# Nanobody design review: a bacterial glutaredoxin domain-containing protein

Target, a glutaredoxin domain-containing protein from bacteria: MEEYLMVKNITIFTTKTCAYCPMVKKYLAAKGLGYDEVNLDEEPHRQQEALAISGALTVPVTVVTKHDDSQEVVVGYNLAKLAPAVS

Starting nanobody: EVKLVESGGGLVQPGGSLRLSCAASGGTFSLYAMGWYRQTPGKQRDLVADITSVGLTRYGDSVKGRFTISRDNTKNTVYLQMNSLKPEDTAVYYCARADGGFFGDGEDAYAYWGQGTQVTVSS

The predicted pose of the binder on its target:
Amino acid sequence: MEEYLMVKNITIFTTKTCAYCPMVKKYLAAKGLGYDEVNLDEEPHRQQEALAISGALTVPVTVVTKHDDSQEVVVGYNLAKLAPAVS
Amino acid sequence: EVKLVESGGGLVQPGGSLRLSCAASGGTFSLYAMGWYRQTPGKQRDLVADITSVGLTRYGDSVKGRFTISRDNTKNTVYLQMNSLKPEDTAVYYCARADGGFFGDGEDAYAYWGQGTQVTVSS
Repeated sequence: MEEYLMVKNITIFTTKTCAYCPMVKKYLAAKGLGYDEVNLDEEPHRQQEALAISGALTVPVTVVTKHDDSQEVVVGYNLAKLAPAVS
Repeated sequence: EVKLVESGGGLVQPGGSLRLSCAASGGTFSLYAMGWYRQTPGKQRDLVADITSVGLTRYGDSVKGRFTISRDNTKNTVYLQMNSLKPEDTAVYYCARADGGFFGDGEDAYAYWGQGTQVTVSS
């Protein structure tokens, strides 16, 4: 199926205090999409990784990896970018 | 009980420097992001700078290149070095602590606040 060829995995970088992180998770769950959550409070050593991949100083950061290993990085709760990335 | 105590404010001439300190007690300081906000009367609090639990920093556009935030986890203290001060830097400066270790999304991400210290830049 083309889903196998489109989305390989989804990683969301979050924090405990992130107001928009639940909204991204809810959107992904409503689409039936699994994701790996990296909580930057629980894994603080990955804070630099989140910054490097997104260029952003905020969470959520959603990284959608495709089966060709390309990545779409969505900063914040941005359905205009998130919806095409996971289609 | 989390308590934040600011110090180092005062009156300074334009072009001068001040160093603010914020001593934190209660909880494990090293796990949390710390920040400095400022407020002029009748306005919202504005982010001046914040620093993550691992030392990543963020600055407001108007203070980049002039202010430096730092932390000393052995002293449970966050600092704000303010150089090249301008009259528009006049405000009450508040220390804040998040409940998490990464940059907050707005002031609502900061759960604990100090009483504030006045900085006045005037000739």

All structures and binding effects described here were computed, and none was measured.

## CDR2 and the phenylalanine pair in CDR3

With T to H at position 52 and R to S at position 58 (numbered sequentially along the chain), the binder's predicted affinity fell far below that of the starting design, the first template. In its CDR2, T52 had hydrogen-bonded to target Q47, and R58 had rested against target L57. The candidate had no reliable pose, so the loss could not be traced to either contact.

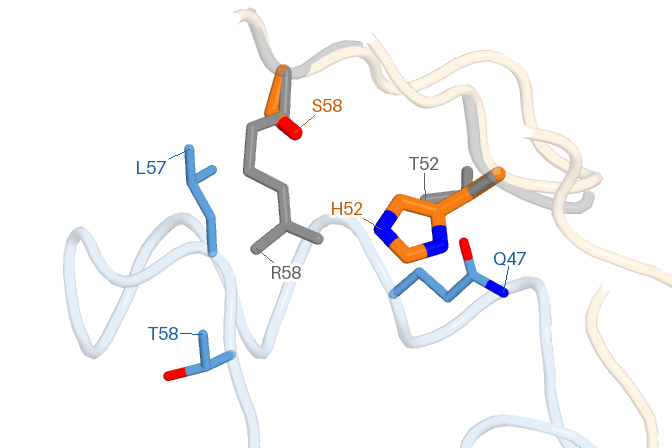
T to H at position 52 and R to S at position 58 on the template's pose, with old side chains gray, new ones orange, and target Q47, L57 and T58 blue. In every panel, a dashed line is a polar contact in that particular model; the text follows the consensus of the predictions, so the two can differ.

The next candidate combined S to P at position 53 with L to D at position 56, and was predicted to bind more weakly than the template. Binder S53 had hydrogen-bonded to target Q47, while L56 lay against target Q47 and Q48. The new pose was uncertain, but losing a hydroxyl or charging a nonpolar contact could each have hurt.

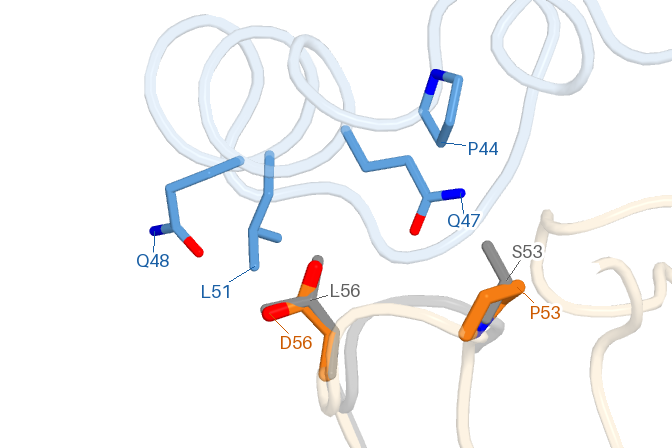
S to P at position 53 and L to D at position 56, overlaid near target P44, Q47, Q48 and L51.

For V to L at position 54 with F to L at position 102, the forecast was much worse binding. Binder V54 had touched target P44 and Q47, and F102 in CDR3 had nestled among target T15, L40, Q47, T58 and V59. No dependable pose emerged although both positions stayed hydrophobic, suggesting that shape mattered at one or both.

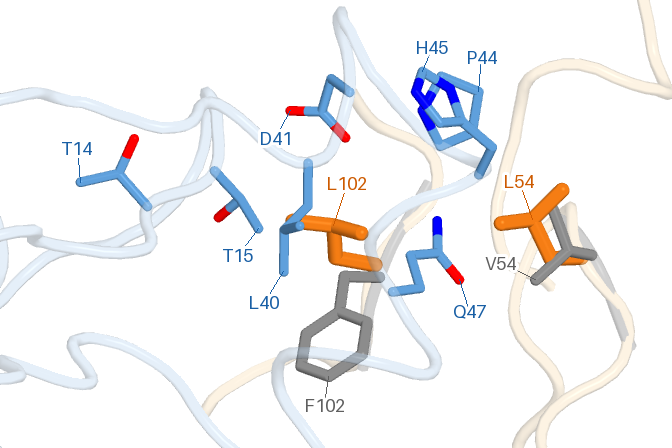
V to L at position 54 and F to L at position 102, overlaid near target T15, L40, P44 and Q47.

When the binder carried V to I at position 54 and F to I at position 103, its computed affinity fell. These substitutions enlarged the side chain beside target P44 and Q47 and removed the ring lying on target L57. Without a trustworthy pose, the contacts offered no explanation.

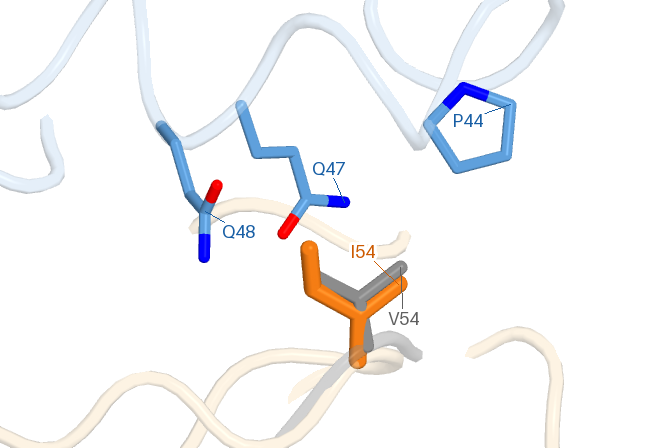
V to I at position 54, beside target P44, Q47 and Q48.

Evaluated alone, F to R at position 103 gave a binder predicted to bind far more weakly than the template. It could not be placed reliably. A charged side chain was probably a poor replacement for the ring against nonpolar target L57.

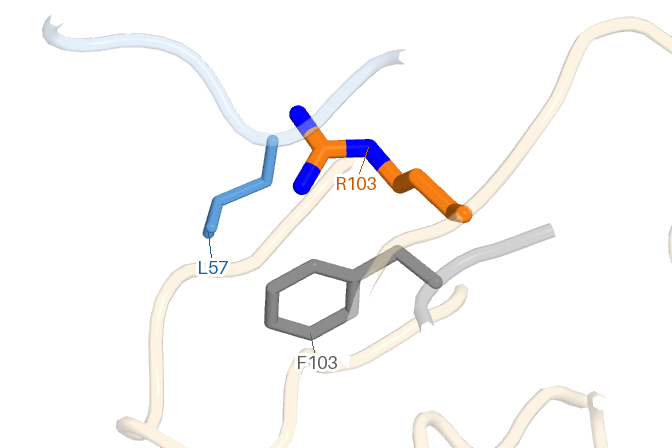
F to R at position 103, beside target L57.

The verdict on L to F at position 56 with F to Y at position 102 was much worse predicted binding. The first added bulk beside target Q47 and Q48, and the second put a hydroxyl on a ring already surrounded by target residues. Crowding was plausible at either site, but no settled pose was available to show it.

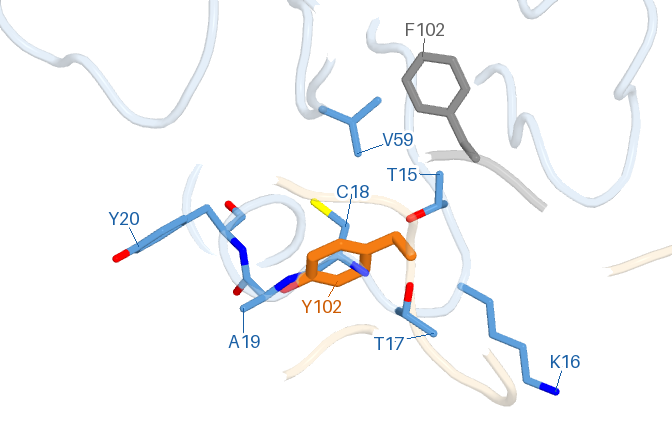
F to Y at position 102, overlaid near target T15, T17, C18, Y20 and V59.

## The target's loops and Q47

With G to H at position 104, the binder's expected affinity rose, and this candidate became the template. Glycine had made no steady contact, whereas histidine reached target C18 and V59. Binder L56 also gained contacts with target L51 and L57, and binder F102 with target L57. The new side chain may have filled vacant space while steadying a flexible CDR3.

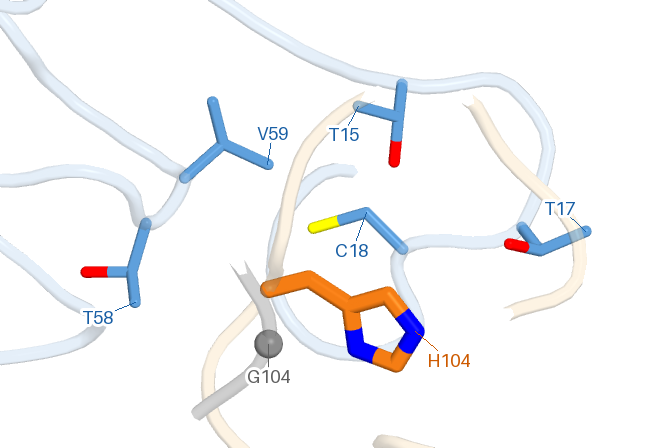
G to H at position 104, with the earlier binder laid onto the new pose, near target T15, T17, C18, T58 and V59.

T to V at position 52 was evaluated next, and modelled binding was far weaker than the template's. Binder T52 had touched target L57 as well as hydrogen-bonding to target Q47. Valine has nearly the same shape but no hydroxyl, which implicated the hydrogen bond, although the candidate's pose was unresolved.

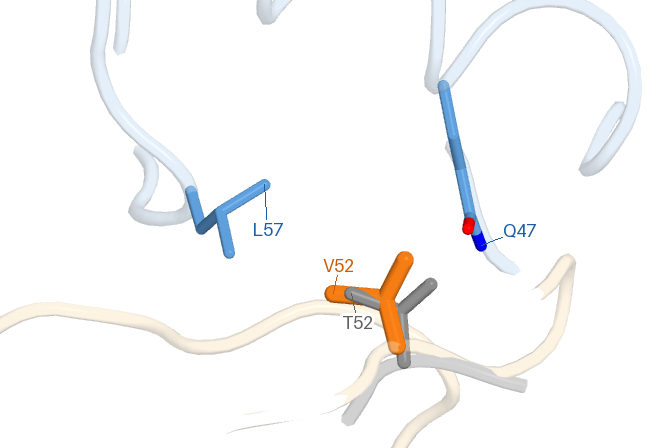
T to V at position 52, beside target Q47 and L57.

For R to L at position 58 with D to I at position 105, the prediction was better binding, and both entered the template. Binder L58 kept arginine's contact with target L57, though binder L56 lost its own. Binder D105 had leaned on target Y20; I105 lay against target T58 and preserved the backbone hydrogen bond to target V59. Nonpolar side chains may have suited this surface better than charges, but neither substitution was tested alone.

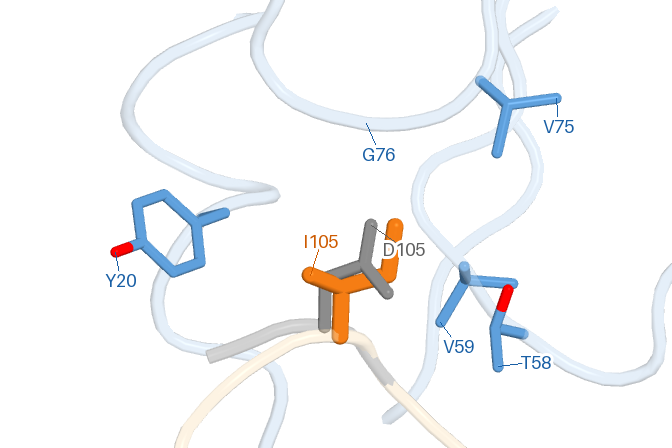
D to I at position 105, among target Y20, T58, V59, V75 and G76.

When this new template carried T to V at position 52, predicted affinity again fell sharply. This time the pose was interpretable: binder V52 still touched target L57 but had lost the hydrogen bond to target Q47. That strengthened the inference that the hydroxyl mattered.

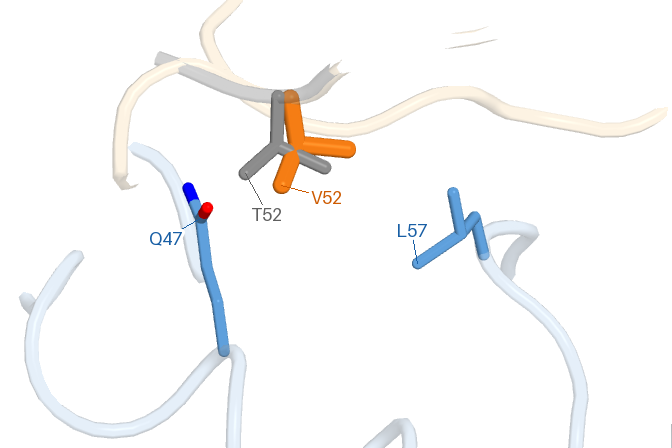
T to V at position 52, with target Q47 and L57 shown.

Evaluation of H to Y at position 104 predicted far weaker binding than the template's. Binder H104 had rested on target C18, while the tyrosine candidate found no convincing placement. The longer side chain may not have fitted against that loop.

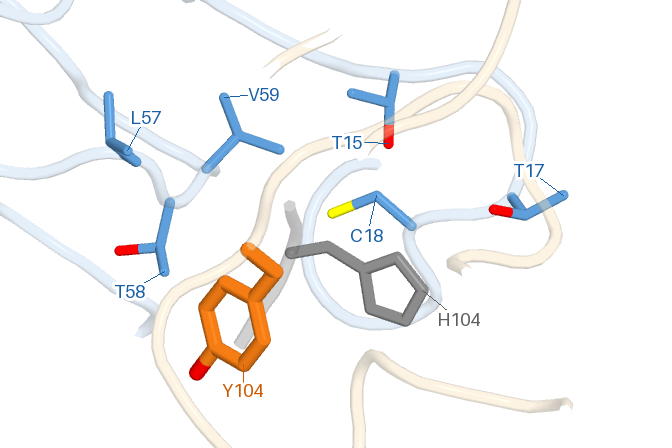
H to Y at position 104, overlaid near target T15, T17, C18 and V59.

The short version for F to L at position 103 was better predicted binding, and the substitution was carried forward. Like phenylalanine, leucine contacted target L57 and T58 and made backbone-to-backbone hydrogen bonds with target L57 and V59. Elsewhere, binder D99 lost a contact with target T17. These contacts did not explain the gain, though leucine may have fitted more easily beside the paired backbones.

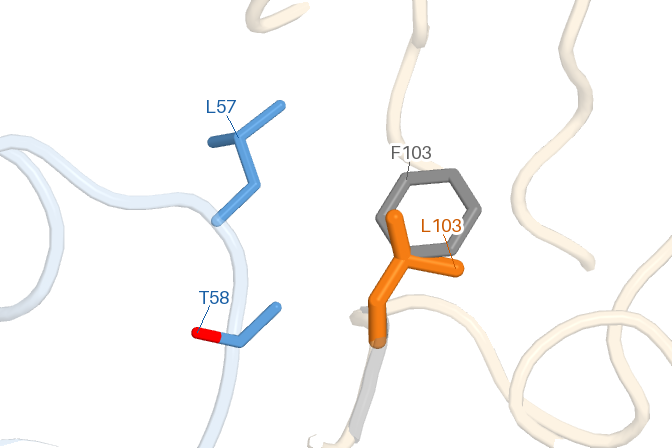
F to L at position 103, beside target L57 and T58.

With T to F at position 52 and L to D at position 103, computed affinity dropped steeply. No reliable pose remained. One substitution removed the hydroxyl that bonded to target Q47, and the other put a charge beside target L57. Both resembled earlier single substitutions that had fared badly, so either could have been responsible.

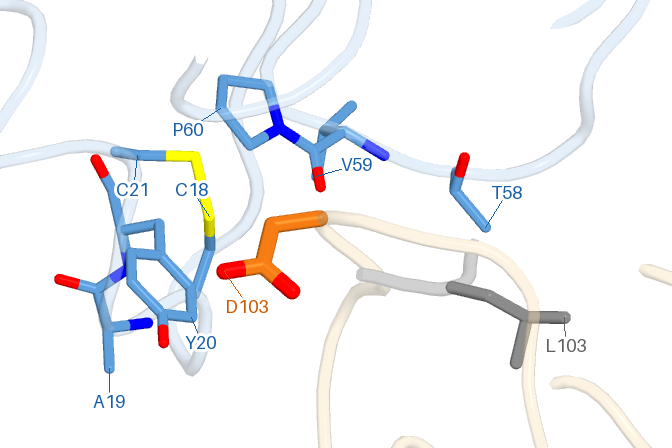
L to D at position 103, overlaid near target C18, Y20, T58, V59 and P60.

## The target's helix at Q47 and the surface around P60

A candidate with S to N at position 53 and V to Y at position 54 was predicted to bind far more weakly than the template. Binder N53 kept a hydrogen bond to target Q47, while Y54 touched target P44 and H45 instead of P44 and Q47. Binder G101 lost its backbone hydrogen bond to target Q47, binder T52 gained packing on that glutamine, and binder I105 traded target P60 for V75. The larger CDR2 side chains may have shifted how both loops sat.

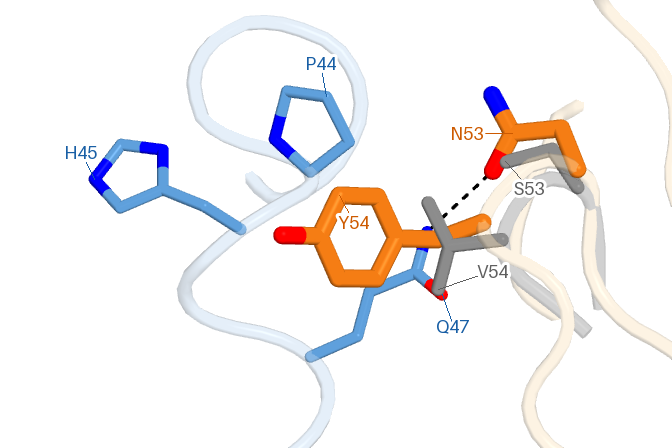
S to N at position 53 and V to Y at position 54, beside target P44, H45 and Q47.

For S to A at position 53 alone, the expectation was worse binding. Alanine only grazed target Q47, where serine had made a hydrogen bond, and binder I105 lost contact with target P60. The serine hydroxyl therefore appeared to contribute.

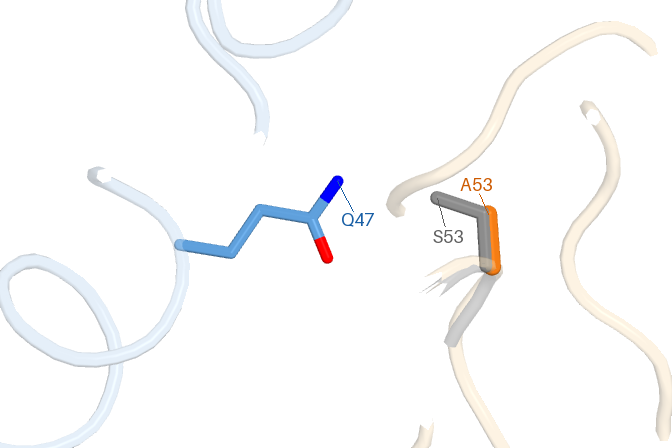
S to A at position 53, beside target Q47.

When the binder carried V to Y at position 54 and I to V at position 105, its modelled affinity fell. Binder Y54 again exchanged target Q47 for H45 while keeping P44. Binder V105 retained isoleucine's contacts with target Y20, T58 and G76 and the backbone bond to target V59, but no longer reached target P60. Either lost contact could have accounted for the decline.

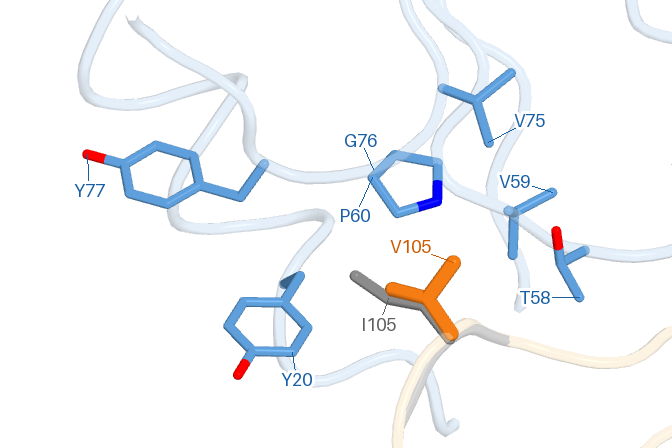
I to V at position 105, among target Y20, T58, V59, P60 and G76.

## The whole interface

The best design carried R to L at position 58, F to L at position 103, G to H at position 104 and D to I at position 105. It was predicted to bind far better than the starting nanobody, and its interface was modelled with confidence.

Its sequence: EVKLVESGGGLVQPGGSLRLSCAASGGTFSLYAMGWYRQTPGKQRDLVADITSVGLTLYGDSVKGRFTISRDNTKNTVYLQMNSLKPEDTAVYYCARADGGFLHIGEDAYAYWGQGTQVTVSS

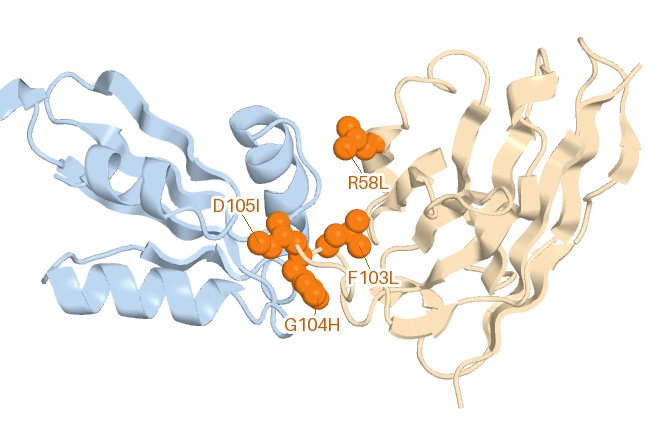
The final complex, with the target pale blue, the binder pale orange, and side chains that differ from the start as orange spheres.

At the target's helix, the predictions favored small hydrogen-bonding partners for Q47: the hydroxyls of binder T52 and S53, joined by the backbone of binder G101, which also bonded to target D41. Aliphatic binder residues V54, L56 and L58 surrounded them, together covering target P44, Q47, Q48, L51 and L57.

Along the target's loops, the predictions favored a largely nonpolar CDR3 segment whose backbone paired with target L57 and V59. Binder F102 sat among target L40, Q47, A50, L57, T58 and V59. It was followed by leucine at 103, histidine at 104 against target T17 and C18, and isoleucine at 105 reaching target Y20, T58, P60 and G76.

Single substitutions argued against removing the hydroxyl at binder position 52 or 53, and against arginine at 103 or tyrosine at 104. Every candidate that enlarged binder V54 or replaced L56 or F102 also had weaker predicted binding. Those substitutions always came in pairs, so the case for keeping these residues was less certain.